Side-chain replacements in a nanobody modelled against a carrier domain

The target is a carrier domain-containing protein from an Anaerolineae bacterium: MTEEAIYGRLRTFICQELLHRPNYPLEPETSLIAGGLIDSFSLVQIGFFVEDEFQVRIPDKDFNVENLDTLQAISHYVVKALHR

The starting binder is a nanobody (VHH): EVQLVESGGGLVRAGGSLRLSCAASLRGLSGWSRIVGWFRQDPGKEREFVAAILWILDTTSYPDSVKGRFTISKDNARNAVYLQMNNLKPEDTAVYYCAVLSVTYSGEFRADYWGQGTQVTVSS

The site combines a helical face of the target (S40, F41, L43, V44, Q45, G47, F48, E51 and D60) with the loop residues H20, D39, I58, P59 and F63. At the start, the binder's CDR1 lies between target F48 and F63, CDR2 runs past S40, F41 and F63, and CDR3 meets F41 and Q45. Residues are numbered sequentially along each chain, not by an antibody scheme, and every replacement is in the binder.

All structures and binding changes are computed, not measured. Each design is made from, and compared with, the best design so far.

1. W32->H + S33->V alters CDR1. Binder W32 contacts target V44, G47, F48, E51, I58 and F63 and hydrogen-bonds with I58 and D60, while S33 rests against F48. Predicted affinity falls sharply. H32 only grazes target R57, and V33 has no lasting partner. Binder R34 gains a salt bridge to target D60 and a hydrogen bond to I58, but approaches the like-charged R57. These gains probably cannot offset the lost nonpolar contact.

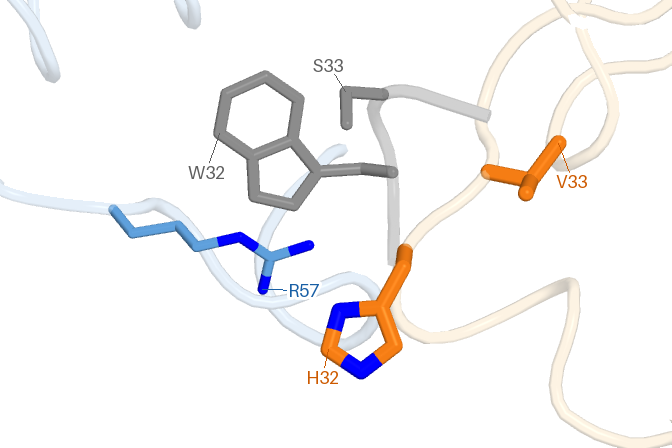
W32->H + S33->V near target R57, with the old binder laid onto the new pose, old side chains in gray, new ones in orange and target residues in blue. These views use one predicted model apiece and draw its polar contacts as dashes; the text counts only contacts that most of the models share.

2. W32->Y + T60->Y pairs another aromatic at 32 with a change at binder T60, which only brushes target F41. Predicted binding is much weaker. Y32 keeps much of the nonpolar contact and hydrogen-bonds to target E51, but loses I58 and the bond to D60. Y60 stays peripheral. Tyrosine may be unable to stand in for the indole, whose NH can donate to the I58 backbone, although Y60 could contribute to the loss.

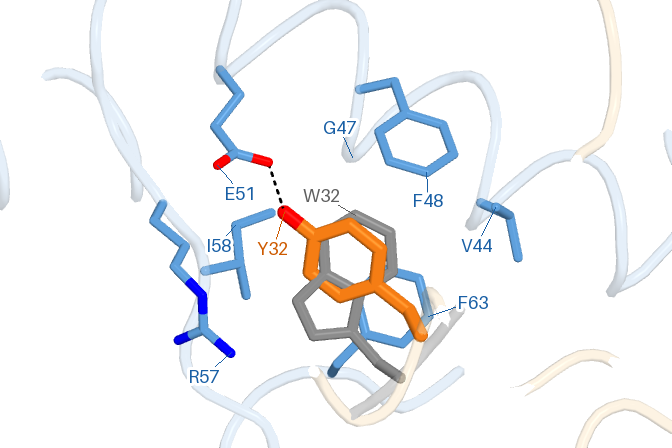
W32->Y beside target V44, F48, E51, I58 and F63.

3. In G31->D + L54->K + T60->Y, binder G31 and T60 lie at the fringe, near target D60 and F41 respectively, while L54 contacts F41 and V44. The combination is predicted to diminish binding greatly, and no reliable complex emerges. Plausible causes are a charged lysine against a nonpolar surface and an aspartate near the acidic D60.

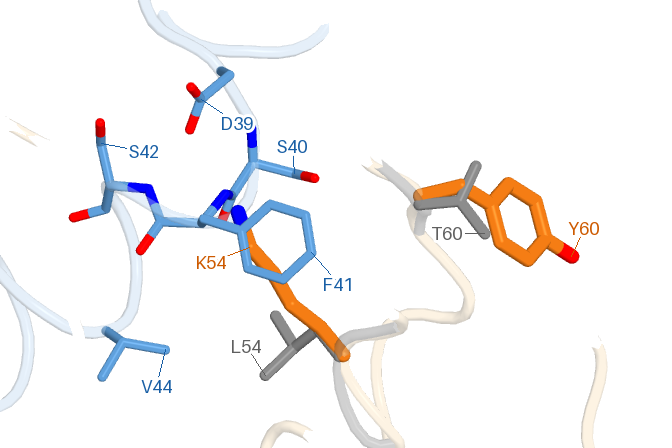
L54->K + T60->Y near target S40, F41 and V44, with the variant laid onto the earlier design's pose.

4. T59->M + T104->Q replaces binder T59, which touches and hydrogen-bonds to target S40, and T104, whose backbone bonds to target Q45. Predicted affinity is essentially unchanged, and the starting design is kept. M59 lies against target S40 and L43, while Q104 only skims Q45 and F48. Both hydrogen bonds disappear, suggesting that they are dispensable or that the new packing compensates.

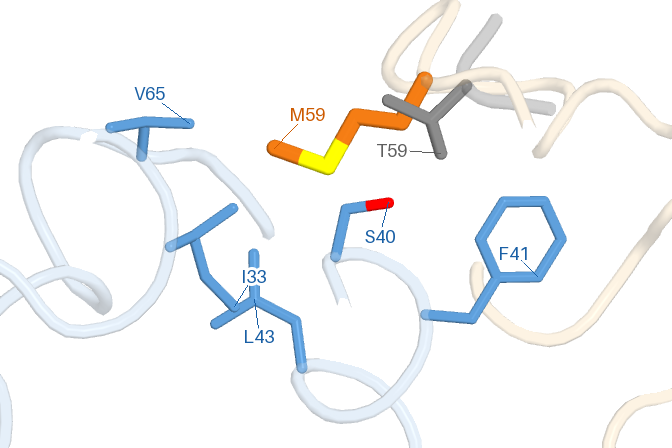
T59->M beside target S40, F41 and L43.

5. G31->Y + W55->L involves binder G31, at the edge of target D60, and W55, which has no consistent target contact. Predicted affinity is higher, and this becomes the best design so far. Y31 still only grazes D60, and L55 stays clear of the target, although binder Y105 now lies against target Q45. The contacts do not clearly explain the gain; an effect on loop shape is possible.

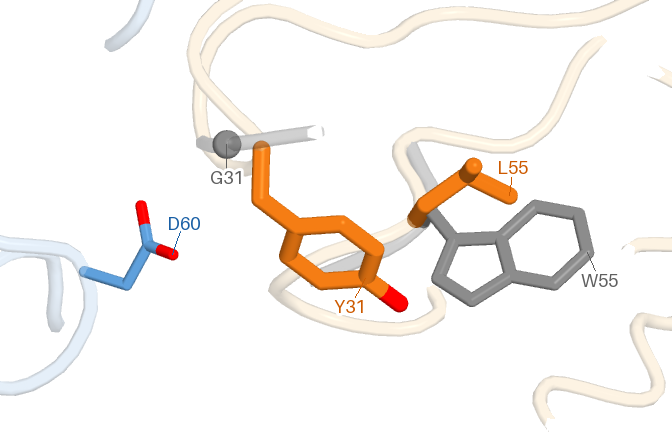
G31->Y + W55->L, shown with target D60.

6. W32->Y + V103->H changes the tryptophan that spans target V44 to F63, together with binder V103, which contacts target Q45 and bonds to it through the backbone. The pair is expected to reduce affinity substantially. H103 keeps that bond and leans on target F41. Y32 again bonds to target E51 but gives up I58 and D60, and here V44 too. The resemblance to design 2 points toward the tyrosine without isolating it.

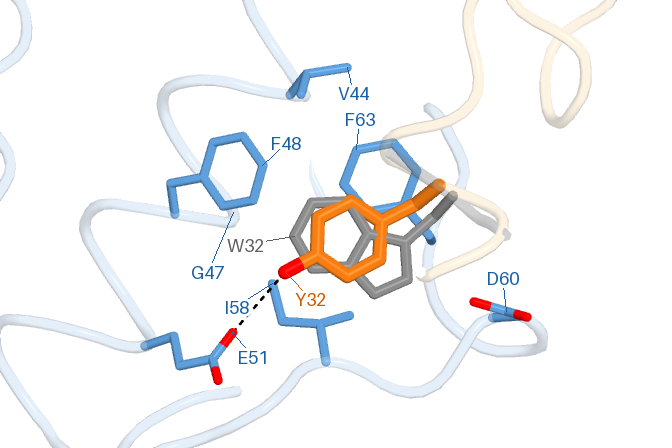
W32->Y among target V44, F48, E51, I58, D60 and F63.

7. S33->D + A52->W + Y105->N affects every CDR. Binder S33 touches target F48, and A52 touches F41. Y105 lies against target F13, E17, L18 and Q45, with a backbone bond to H20. Predicted binding is far weaker, and the binder cannot be placed with confidence. A charge beside F48, or a bulky ring where alanine fits against F41, could each be responsible.

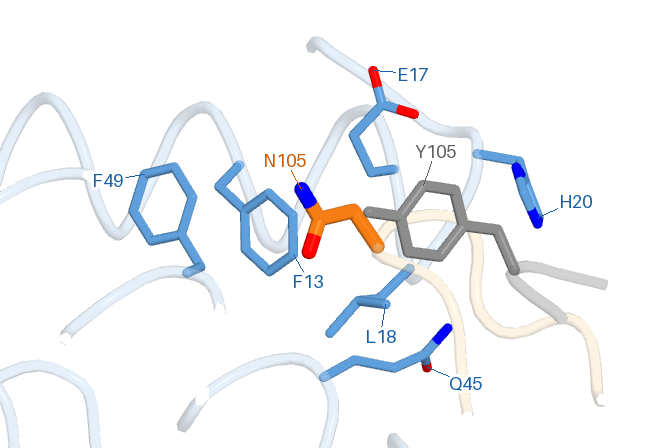
Y105->N near target F13, E17, L18, H20 and Q45, with the variant laid onto the earlier design's pose.

8. S33->T + T59->P replaces binder S33, beside target F48, and T59, which contacts target S40 and F41 and hydrogen-bonds to S40. Predicted affinity drops steeply, leaving no dependable model of the contacts. Proline may distort the CDR2 backbone, or branched threonine may crowd position 33.

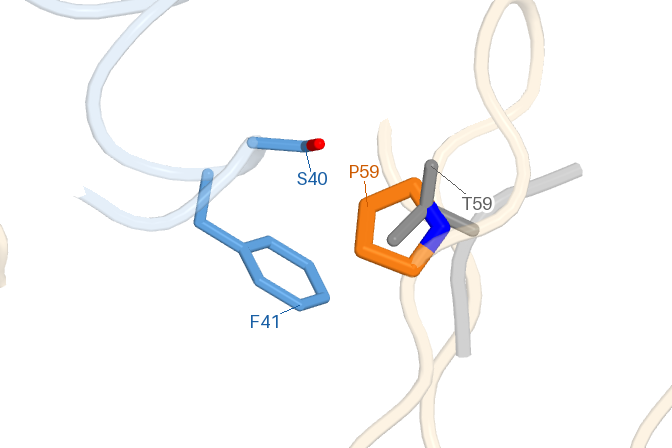
T59->P near target S40 and F41.

9. W32->Y + S61->P + S106->Y combines the tyrosine at 32 with changes at binder S61, which contacts target F41, and S106, which brushes target H20. Predicted affinity is much lower, and the binding pose is uncertain. Losing the tryptophan is a likely contributor, as in designs 2 and 6, and proline may also disturb the strand beside F41.

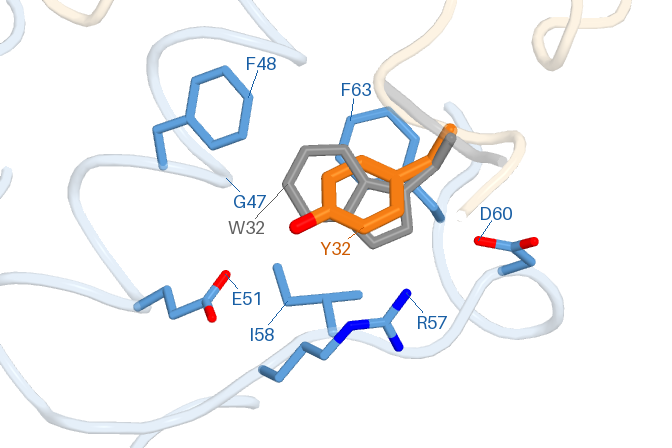
W32->Y near target F48, E51, I58, D60 and F63.

10. V103->P + Y105->S alters CDR3, where binder V103 meets target Q45 and Y105 covers target F13, E17, L18 and Q45. The pair is predicted to boost binding, and both replacements are carried forward with Y31 and L55. P103 contacts target V44 and Q45, while S105 hydrogen-bonds to E17 and keeps the backbone bond to H20. Proline may stiffen the loop in a useful shape, outweighing the backbone bonds to Q45 lost at 103 and 104, but its share cannot be separated from the serine's.

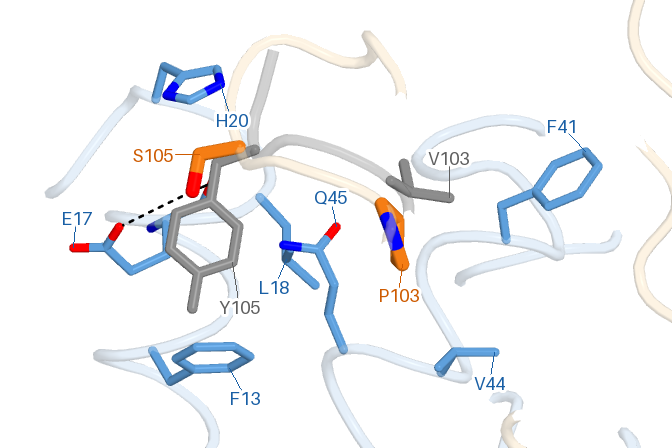
Y105->S + V103->P with target E17, H20, F41, V44 and Q45.

11. S33->A + I56->L + T59->V makes modest changes where binder S33 meets target F48, I56 meets D60 and F63, and T59 meets S40 and F41. Predicted binding is about the same, so design 10 remains the best design so far. A33 and V59 keep their partners, and L56 keeps F63 but not D60. Similar size probably preserves the fit, and the hydroxyls at 33 and 59 appear unnecessary.

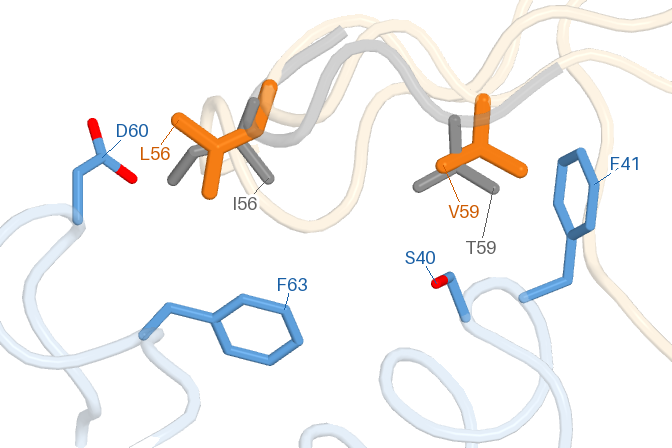
T59->V + I56->L beside target S40, F41, D60 and F63.

12. S30->N + T104->S concerns binder residues that only skim the target, at D60 and Q45 respectively. Predicted affinity falls markedly. N30 gains a hydrogen bond to target R57, and S104 stays marginal. Binder Y31 trades its backbone bond to target D60 for side-by-side contact, W32 no longer rests against D60, and S105 loses its bond to the backbone of target E17. A shift of CDR1 may contribute, but these small changes hardly explain so large a loss.

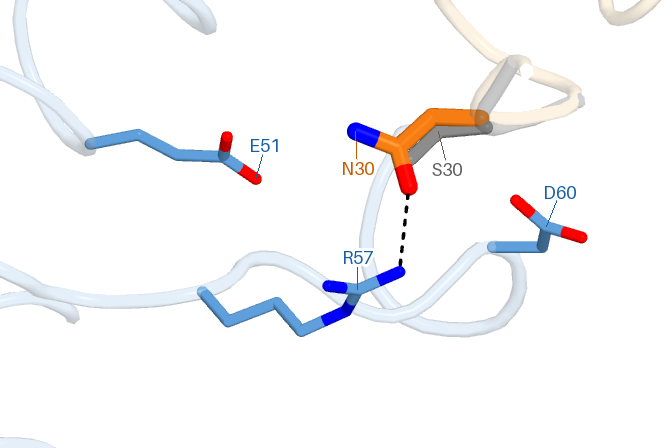
S30->N near target E51, R57 and D60.

13. T59->L + P103->I enlarges binder T59, against target S40 and F41, and P103, against target V44 and Q45. This is expected to reduce affinity considerably. L59 keeps only S40, and I103 shifts to F41. Binder S105 loses its bonds to target H20 and the E17 backbone, and W32 its packing against I58. Since the long methionine was tolerated at 59, a CDR3 rearranged without its proline is the likelier explanation.

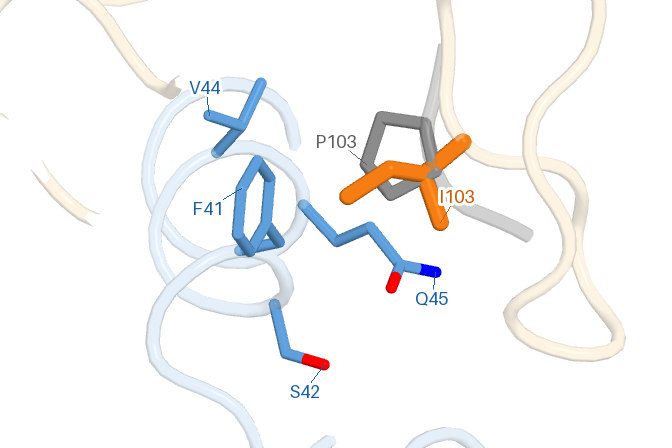
P103->I beside target F41, V44 and Q45.

14. In S30->P + T59->V + S105->R, binder S30 is at the margin of target D60, T59 contacts S40 and F41, and S105 hydrogen-bonds to E17 and H20. Predicted binding is stronger, making this the best design so far. P30 grazes target F48, V59 keeps the threonine's partners, and R105 lies against H20 without the serine's bonds. Proline may steady CDR1, and arginine may suit the nearby acidic E17, although no salt bridge appears. V59 was also part of the neutral design 11, so it is a less likely source of the gain.

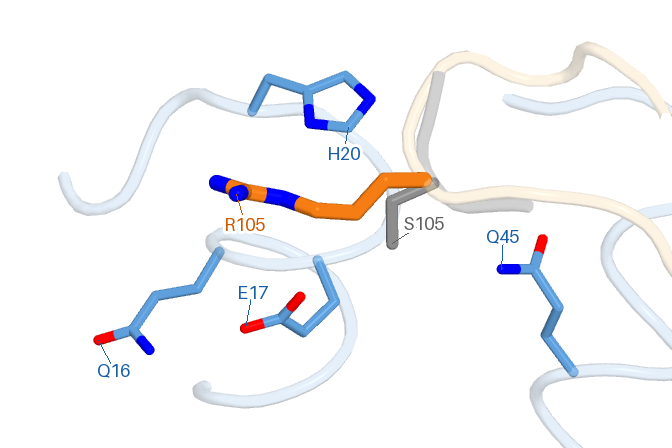
S105->R near target Q16, E17, H20 and Q45.

15. I35->S + L57->I + V59->N replaces binder I35, against target F41 and V44, L57, at the fringe of L43 and F63, and V59, against S40 and F41. Predicted affinity is far lower, with no trustworthy pose. Polar side chains at 35 and 59 probably strip away nonpolar cover around F41.

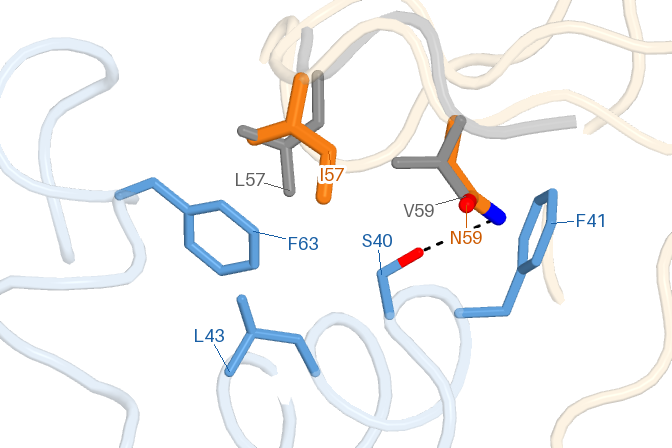
V59->N + L57->I near target S40, F41, L43 and F63.

16. W32->F + I56->T changes two binder residues that both contact target D60 and F63, with W32 also reaching across to V44 and F48. The design is predicted to diminish binding severely. F32 retains most of the nonpolar partners but loses I58, D60 and the hydrogen bonds to them, and T56 keeps only F63. Design 11 tolerated the loss of D60 contact at 56, so the missing indole is the stronger suspect, though the polarity of threonine may add to it.

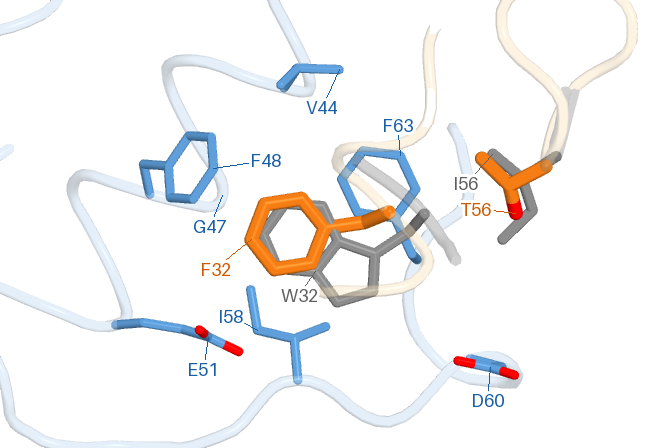
W32->F + I56->T among target V44, F48, I58, D60 and F63.

17. P30->M + R105->H replaces binder P30, which brushes target F48, and R105, which rests against target H20. Predicted affinity is lower. M30 reaches target E51, while H105 touches F13 and E17 and hydrogen-bonds with E17, H20 and Q45. The richer contacts do not account for the decline, which may reflect the loss of proline's rigidity or arginine's charge.

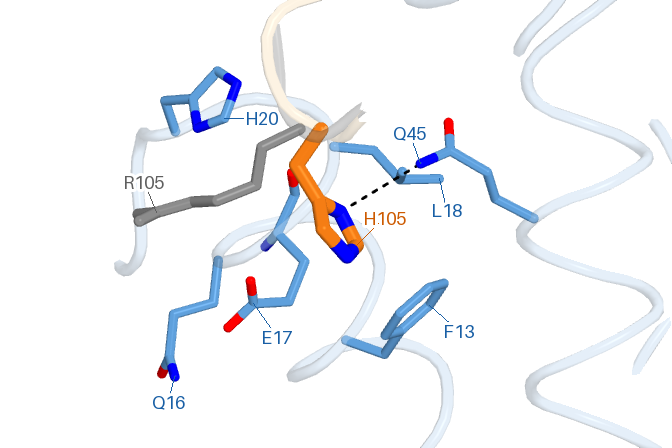
R105->H with target F13, E17, H20 and Q45.

18. S33->I + L54->F adds bulk at binder S33, against target F48, and at L54, against F41 and V44. Predicted binding is much weaker, and the model settles on no convincing complex. Both replacements are nonpolar, so crowding is a more plausible cause than mismatched polarity.

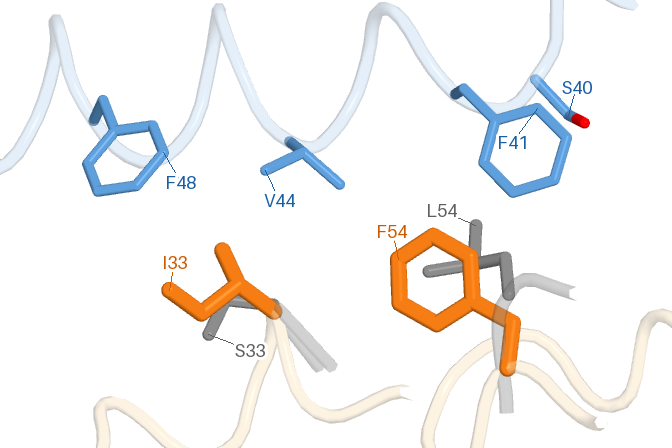
L54->F + S33->I near target S40, F41, V44 and F48.

Design 14 is the best overall, with a confidently modelled interface and much higher predicted affinity than the start. It carries S30->P + G31->Y + W55->L + T59->V + V103->P + Y105->R: EVQLVESGGGLVRAGGSLRLSCAASLRGLPYWSRIVGWFRQDPGKEREFVAAILLILDVTSYPDSVKGRFTISKDNARNAVYLQMNNLKPEDTAVYYCAVLSPTRSGEFRADYWGQGTQVTVSS

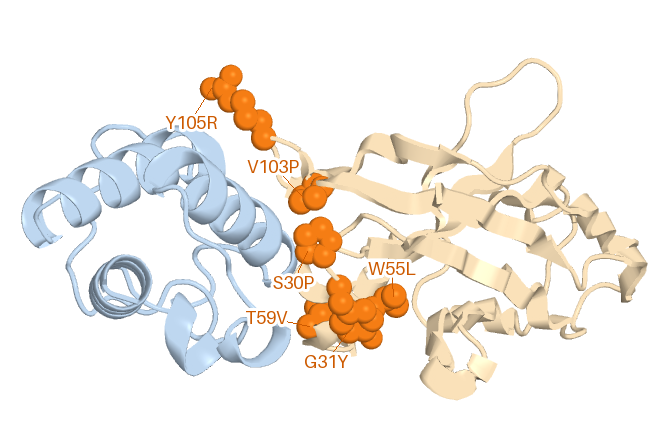
The whole final complex, with the target in pale blue, the binder in pale orange and side chains that differ from the start as orange spheres.

Because replacements were always combined, the preferences at single positions are inferences. The predictions most consistently favor tryptophan at binder position 32, covering target V44, G47, F48 and F63 while hydrogen-bonding with I58 and D60. Every design with histidine, tyrosine or phenylalanine there has much lower predicted affinity. Next to it, position 33 appears to need a small side chain, serine or alanine, against target F48.

Target F41 is the other center of the interface, enclosed by binder I35, A52, L54, V59, S61, P103 and F109. The predictions favor keeping aliphatic side chains at 35 and 54, a small one at 52, and valine or threonine at 59, where methionine is also tolerated. Isoleucine or leucine at binder 56 suits target F63.

The predicted gains come with changes around this core: prolines at binder 30 and 103, tyrosine at 31, leucine at 55, and serine and then arginine at 105, near target E17 and H20. The predictions argue against putting charge or extra bulk at 33, 52 or 54, placing proline at 59 or 61, and trading nonpolar cover of target F41 and V44 for polar side chains.